# A helical minibinder against LptE

The target is the LPS-assembly lipoprotein LptE from Moraxellaceae, and the binder is a 65-residue minibinder. Every structure and outcome here is a prediction, with no binding measurement behind it.

Target sequence: MGTAGMKQPRILTGITLRHLSLSLALGLAAVSMYGCGFHLRGTQTAAIPVAYKNVQVDLPKQAEALREPLVVYLQSLGAMVNQDKSAPIIKITDYQQTRQLLSGRLTEVQLRLAITYHIESSLGEPLTIDYSVYSRRSYQYDIATVNTENQEEAHLIEEMNLDAAMQIARQLHAGRMQYATANDKTTAP

Starting binder sequence: LIKKIIKIYYEMKSYIEFLEDFLKNAKKNAKGSKMGERAVKAAEEELKKQKKEFKKFLKLILLLQ

Computed backbone of the complex, before any changes:
Amino acid sequence: MGTAGMKQPRILTGITLRHLSLSLALGLAAVSMYGCGFHLRGTQTAAIPVAYKNVQVDLPKQAEALREPLVVYLQSLGAMVNQDKSAPIIKITDYQQTRQLLSGRLTEVQLRLAITYHIESSLGEPLTIDYSVYSRRSYQYDIATVNTENQEEAHLIEEMNLDAAMQIARQLHAGRMQYATANDKTTAP
Amino acid sequence: LIKKIIKIYYEMKSYIEFLEDFLKNAKKNAKGSKMGERAVKAAEEELKKQKKEFKKFLKLILLLQ
Repeated sequence: MGTAGMKQPRILTGITLRHLSLSLALGLAAVSMYGCGFHLRGTQTAAIPVAYKNVQVDLPKQAEALREPLVVYLQSLGAMVNQDKSAPIIKITDYQQTRQLLSGRLTEVQLRLAITYHIESSLGEPLTIDYSVYSRRSYQYDIATVNTENQEEAHLIEEMNLDAAMQIARQLHAGRMQYATANDKTTAP
Repeated sequence: LIKKIIKIYYEMKSYIEFLEDFLKNAKKNAKGSKMGERAVKAAEEELKKQKKEFKKFLKLILLLQ
């Protein structure tokens, strides 16, 4: 039985741990260097994908509060908005704003905004699947200050539309939206 | 585990890059627009928050060593 030699395998713990730390540090360094190269690719004057450098925005009447913030975000990312009738359309297909009073513990009003959109060709052909963005805010209800609560709620709704616009712009900036049809828009079935 | 950490790292970095790209042009373009100024302020606050969270994430990784 010549060997309690198995008692020595545990010595690797100390050396292995130091090699693991060094490997992790090298991995983080490599990721940082890779990110630096990625950053150079992403630092052109137009931060939005070339496909969306010219876009149109189409909103239902209920979503009109979204228009200005969305345009602000798109223009700041380098897009030209509603200047080319042949450009892809950012189509808001659903806009739901809800108000809920949370009773039982605290008098709190919860505001929720849910928006669904996709990208269409200028001819109305869907180019991407549907995407959704959500925003939520809340405030404390106070019977003694009802009129100031109306002003606060209006302000929060404005902030929620700004937040939703940012989320849409972020999704476009990422450039990884799934297409509704495989890859060839000119021959879509 | 390591693949998940790398994915989280890239996602956090991508969001910070979006906010920085937006702010690069937005401060110039927002002059004289209330909506533009609000968007800039919101993005500055979010960027500050995201950088703080990113720093915490990096510290957590180092503590695992």

The binder lays two helices against a mostly helical part of LptE. On helix 1, Phe18 sits among target Tyr73, Leu77, Met166, Ala169, Arg170 and His173, while Tyr15 rests on target Met166 and Arg170. Binder Asp21 hydrogen-bonds to target His173, Phe22 lies against target Tyr73 and Ser76, and Asn25 bonds to the backbone of that serine. Further off, binder Tyr9 meets target Val31 and Ser32.

On helix 2, Met35 covers target Glu68, Pro69 and Val72, Arg38 forms a salt bridge with target Glu158, and Ala39 touches target Tyr73. Each round tests one mutation on the reference, the best design so far, beginning with this one.

## Helix 1 beside target Ser76 and His173

Round 1. With F22H introduced, the predicted affinity falls sharply. Binder Phe22 lies against target Tyr73 and Ser76, whereas the histidine variant cannot be placed reliably. Histidine keeps a flat ring but is smaller and more polar, so the site probably needs the nonpolar surface of phenylalanine.

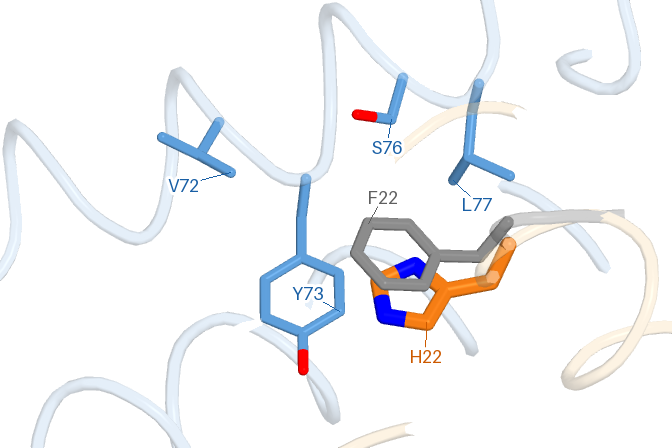
F22H laid onto the earlier design's pose near target Val72, Tyr73, Ser76 and Leu77, with the old side chain gray, the new one orange and target residues blue. These views use one predicted model apiece and draw its polar contacts as dashes; the text goes by what most predictions agree on, which may be fewer bonds.

Round 2. D21F is a predicted regression from the reference. Binder Asp21 touches target Ala47 and hydrogen-bonds to target His173; with phenylalanine, the binding arrangement becomes uncertain. A phenyl ring cannot make that bond, which may explain the loss.

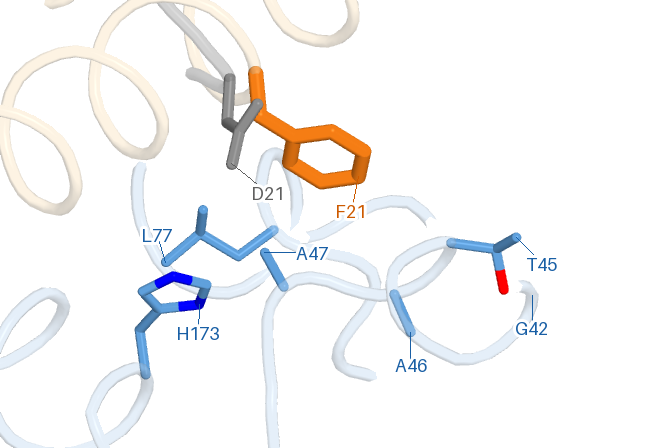
D21F with target Ala46, Ala47, Leu77 and His173.

Round 3. For A26K, the computed change in binding is a large decrease. Binder Ala26 only grazes target Ser76, yet lysine leaves no dependable pose. A light contact may still mark a tight space, with little room for a long, charged side chain.

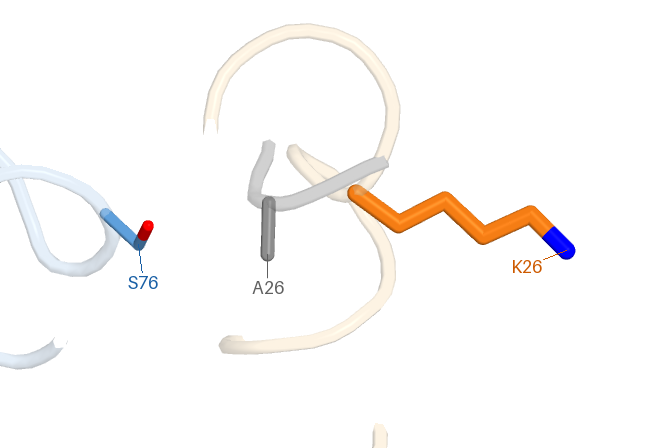
A26K laid onto the earlier design's pose beside target Ser76.

Round 4. With A26Q in place, the modelled affinity drops steeply. The alanine's light touch on target Ser76 again gives way to an uncertain pose. Glutamine is neutral, so size or polarity seems a better explanation than charge for both results at this position.

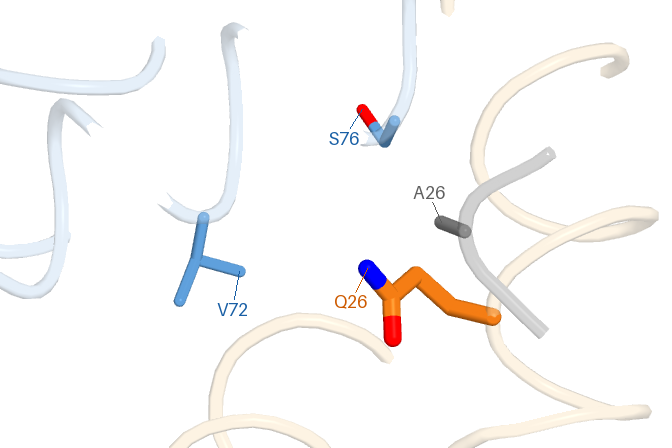
A26Q with target Val72 and Ser76.

## Around target Tyr73 and Met166

Round 5. A43S is a predicted improvement on the reference. Binder Ala43, on helix 2, has no lasting contact with LptE, while serine just reaches target Tyr73. Its hydroxyl plausibly offers the tyrosine a polar partner with little added bulk, although the contact is faint at this stage. A43S is carried forward.

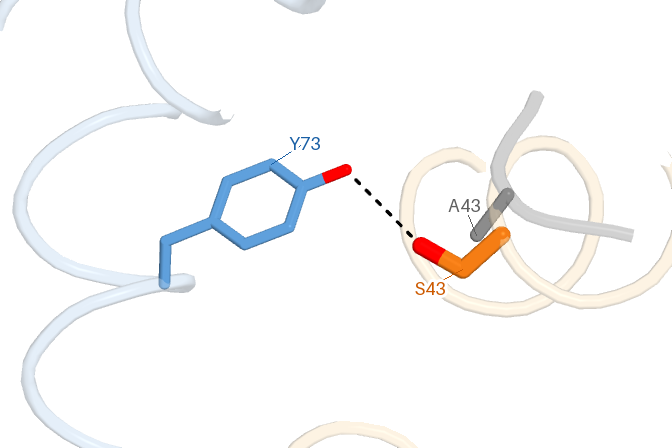
A43S beside target Tyr73.

Round 6. The expected effect of F18Q on binding is a large decrease. Binder Phe18 nestles among target Tyr73, Leu77, Met166, Ala169, Arg170 and His173, and the glutamine variant has no trustworthy placement. A flexible, polar amide is probably a poor substitute for a ring that lies against both hydrophobic side chains and the flanks of polar ones.

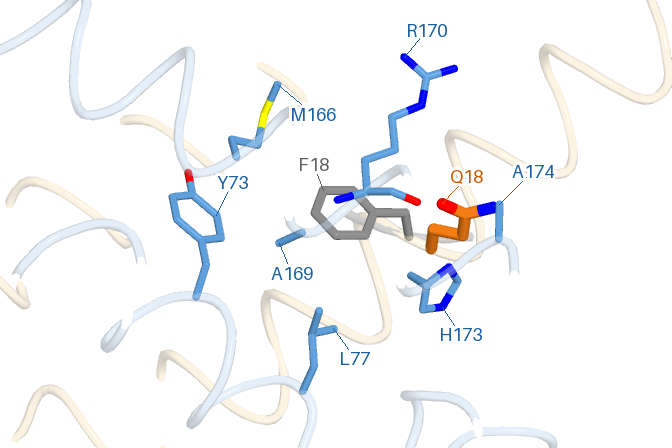
F18Q laid onto the earlier design's pose among target Tyr73, Leu77, Met166, Ala169, Arg170 and His173.

Round 7. With A42F introduced, the predicted affinity rises. Binder Ala42 makes no consistent contact, but phenylalanine reaches from helix 2 to target Glu159, Leu162, Asp163 and Met166. The pose shifts, and binder Phe22 picks up target Val72. The gain likely comes from covering the nonpolar leucine and methionine, perhaps helped by the new seating. The reference now carries A43S and A42F.

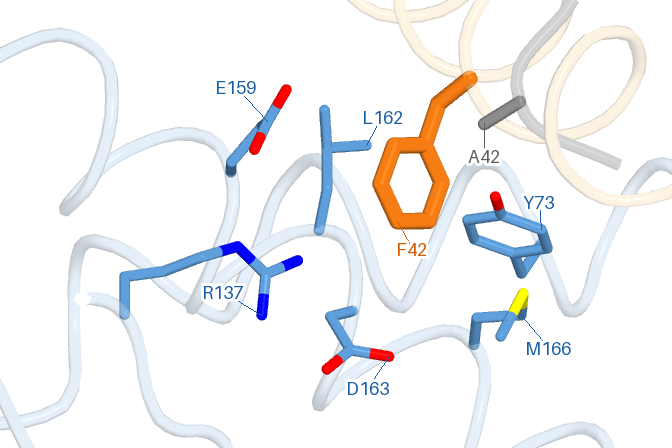
A42F with target Tyr73, Arg137, Glu159, Leu162, Asp163 and Met166.

## The rim and centre of the interface

Round 8. K13R is predicted to bind about as well as the reference. Neither lysine nor arginine at this helix 1 position holds a contact with LptE, and the positive charge is preserved, so there is little reason to expect a difference. Binder Lys13 stays.

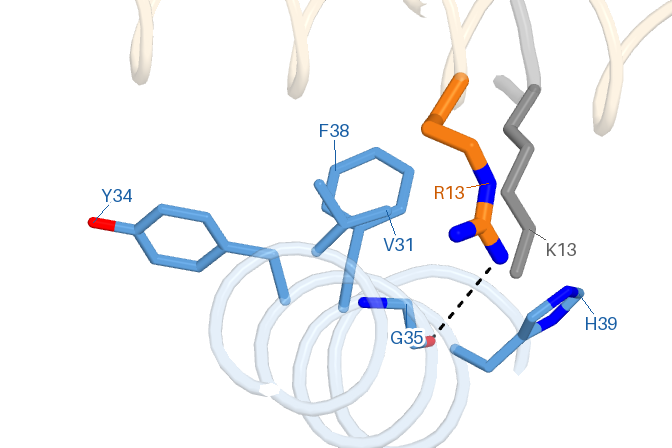
K13R with target Val31, Tyr34, Gly35, Phe38 and His39.

Round 9. For G36A, computed binding shows essentially no change. Both residues merely brush target Val72, but the pose moves. Binder Ala39 gains a backbone hydrogen bond to target Tyr73, while binder Glu45 comes close to the like-charged target Glu159. Binder Phe18 loses target Tyr73, and Phe22 loses target Val72. Alanine generally suits a helix better than glycine, but here the gains and losses may cancel. The reference keeps Gly36.

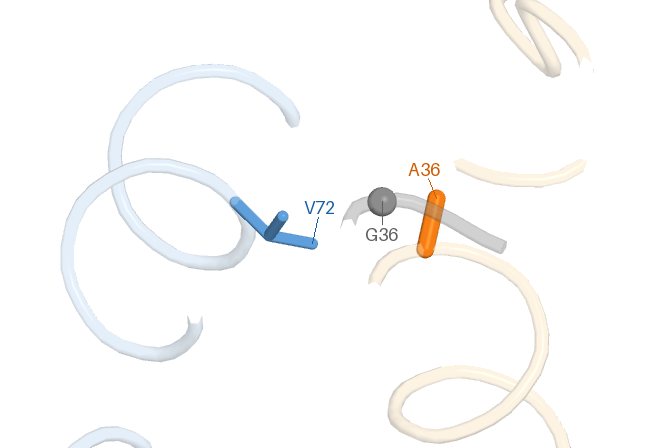
G36A beside target Val72.

Round 10. With F18Y in place, the modelled affinity falls sharply. Tyrosine retains target Leu77, Met166, Arg170 and His173 and adds a hydrogen bond to the Met166 backbone, but gives up target Tyr73 and Ala169. Binder Ala39 gains its backbone bond to target Tyr73, while Asp21 loses its bond to target His173 and Phe22 leaves target Val72. Accommodating the hydroxyl seems to unseat the ring and its neighbours, at a cost the new bonds do not repay.

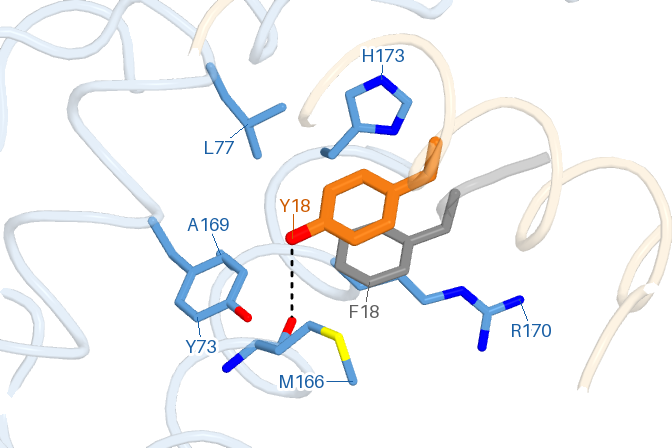
F18Y among target Tyr73, Leu77, Met166, Ala169, Arg170 and His173.

Round 11. M35R is a large predicted regression from the reference. Binder Met35 spreads over target Glu68, Pro69 and Val72, whereas arginine yields no reliable pose. A nearby glutamate might seem to invite a positive charge, but the proline and valine probably favor methionine's flexible, nonpolar chain.

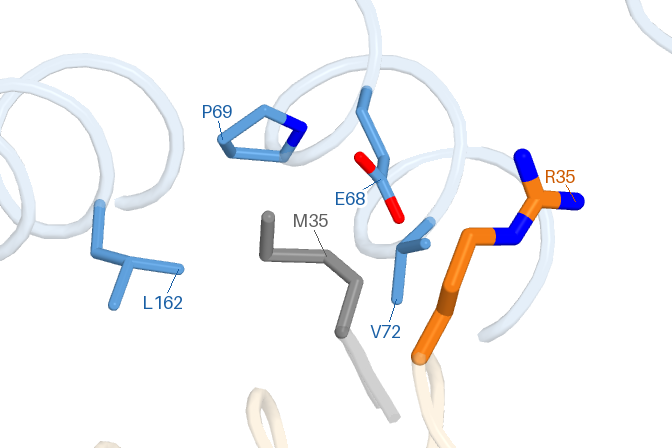
M35R with target Glu68, Pro69, Val72 and Leu162.

Round 12. The expected effect of K27R on binding is an increase. Neither side chain at this helix 1 position is in regular contact with LptE, so the contacts do not explain the gain. An effect on the binder's own helix is possible but unproven. K27R joins A43S and A42F in the reference.

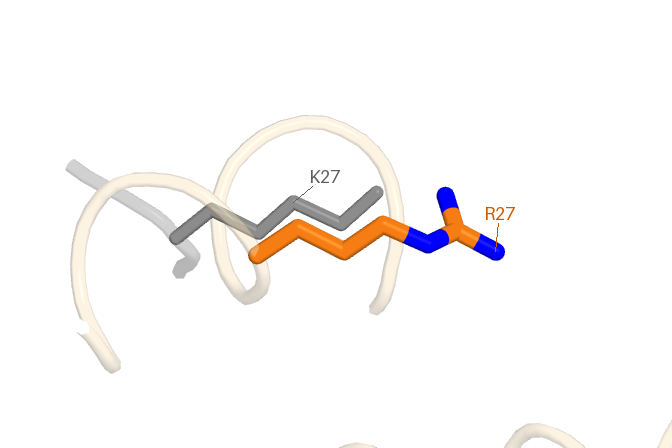
K27R, with no target residue near enough to be drawn.

## From target Leu162 across to His173

Round 13. With F42W introduced, the predicted affinity falls. Binder Phe42 contacts target Glu159, Leu162, Asp163 and Met166, but tryptophan keeps only Leu162. The larger double ring apparently cannot settle onto the same patch. With alanine too short to reach it, phenylalanine looks like the best fit of the three.

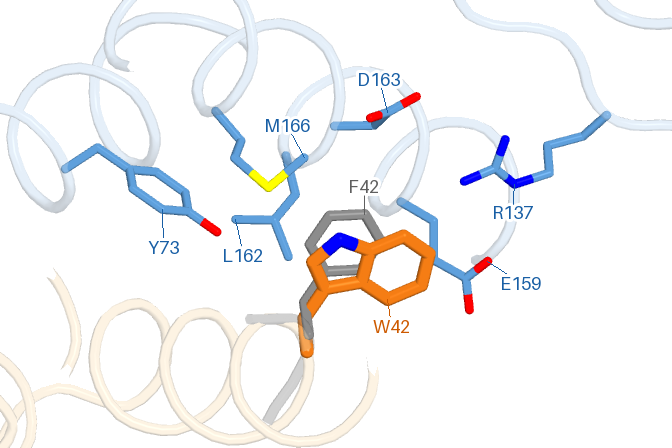
F42W with target Tyr73, Arg137, Glu159, Leu162, Asp163 and Met166.

Round 14. F18L is predicted to fall far behind the reference. Of the phenylalanine's partners, leucine retains only target Arg170, and the pose shifts. Binder Phe22 gains target Met166, while binder Glu45 approaches the like charge of target Glu159. Binder Asp21 parts from target His173, and a salt bridge that the reference makes between binder Glu11 and target Arg176 disappears. Together with glutamine and tyrosine, this suggests that position 18 needs both the shape and the nonpolar character of a plain phenyl ring.

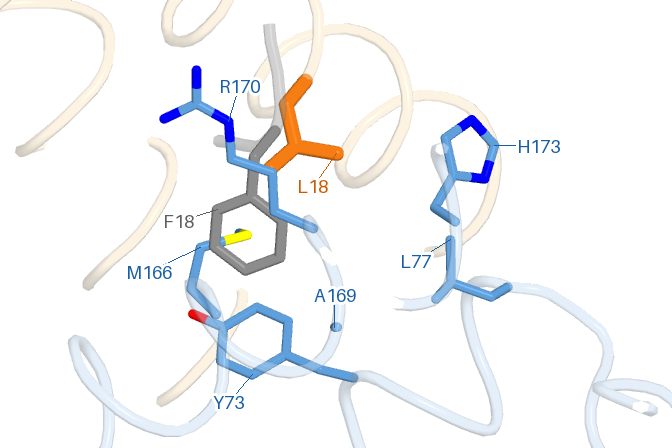
F18L among target Tyr73, Leu77, Met166, Ala169, Arg170 and His173.

Round 15. For A39L, the computed change in binding is a decrease. In the current reference, binder Ala39 touches target Tyr73 and makes a backbone hydrogen bond to it. Leucine reaches target Pro69, Val72, Tyr73 and Leu162, but lacks that bond. Binder Arg38 gains target Leu162 and Glu46 gains target Met166, while Asp21 no longer rests against target His173 and Phe42 loses target Glu159. The added bulk may disturb a close fit, so broader contact need not be better contact.

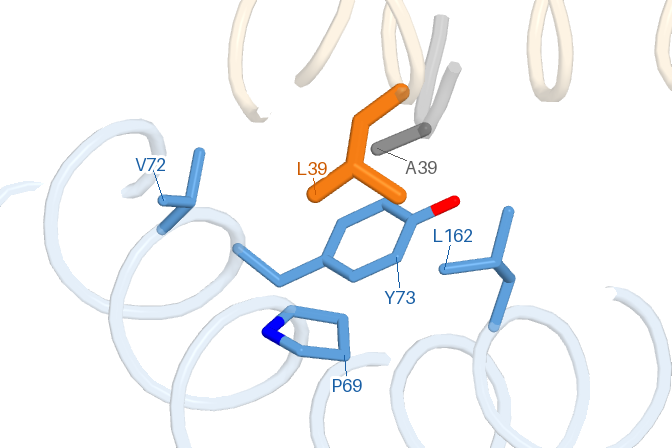
A39L with target Pro69, Val72, Tyr73 and Leu162.

Round 16. With D21K in place, the modelled affinity drops. Lysine still lies against target His173 but loses the aspartate's hydrogen bond. Binder Glu11 gains a backbone bond to target Arg170 and Glu46 reaches target Met166, while Glu45 nears the like-charged target Glu159 and Phe18 loses target Tyr73. As with phenylalanine here, the missing bond to the histidine is a plausible cause.

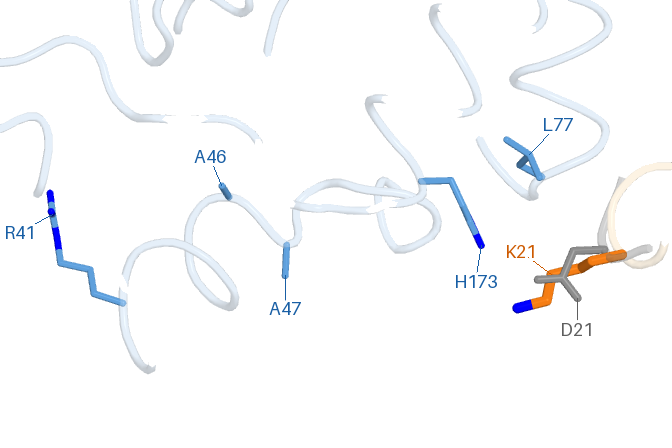
D21K with target Arg41, Ala46, Ala47, Leu77 and His173.

Round 17. D21E is a predicted regression from the reference. Glutamate preserves the charge but, unlike aspartate, holds no contact with target His173 or any other part of LptE. Binder Met35 gains target Leu162, while Glu11 loses its salt bridge to target Arg176, Phe18 loses target Tyr73 and Phe42 loses target Glu159. Charge alone appears insufficient: the shorter aspartate probably places its carboxylate where the histidine can use it.

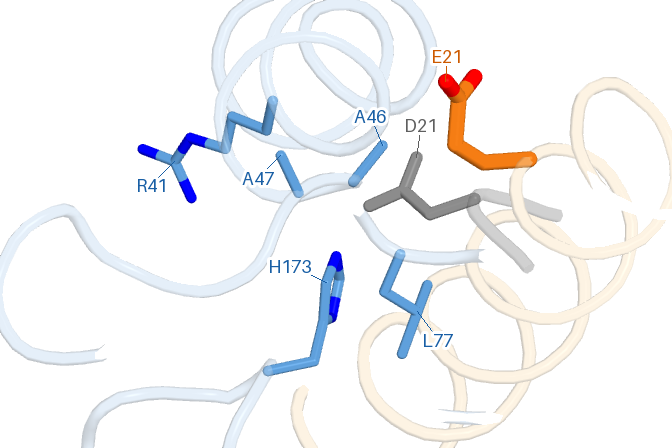
D21E with target Arg41, Ala46, Ala47, Leu77 and His173.

## The resulting complex

The best design carries A43S, A42F and K27R and is predicted to bind far better than the start, with a confidently modelled interface. In this complex, binder Ser43 hydrogen-bonds to target Tyr73, and binder Glu17 rests against target Arg41.

Final binder sequence: LIKKIIKIYYEMKSYIEFLEDFLKNARKNAKGSKMGERAVKFSEEELKKQKKEFKKFLKLILLLQ

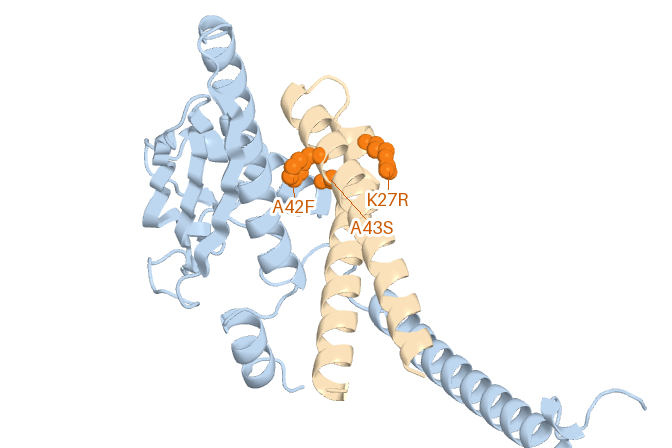
The whole final complex, with LptE pale blue, the binder pale orange and the side chains that differ from the start as orange spheres.

## What the predictions favor against LptE

The predictions favor a binder that covers the target surface around Tyr73 and Met166 with closely fitting nonpolar side chains. Binder Phe18 is central, and neither tyrosine, leucine nor glutamine can stand in for it. Phe22 and Met35 cover the neighbouring stretch of target from Pro69 to Ser76, where the more polar replacements tried are strongly disfavored. At binder position 42, phenylalanine suits target Leu162 and Met166 better than either alanine or tryptophan.

Short side chains are favored for the polar contacts: binder Asp21 for target His173, and binder Ser43 for target Tyr73. Binder positions 26 and 39 do best as alanine among the residues tried. Arginine is preferred over lysine at position 27, for reasons the contacts leave open. The salt bridges from binder Glu11 to target Arg176 and from binder Arg38 to target Glu158 are present in the final model, as is the packing of binder Tyr15, but none is tested directly.

The modelled results argue against adding bulk where the fit is already close, putting polar groups on the nonpolar anchors, or accepting a new contact at the expense of the packing around binder Phe18.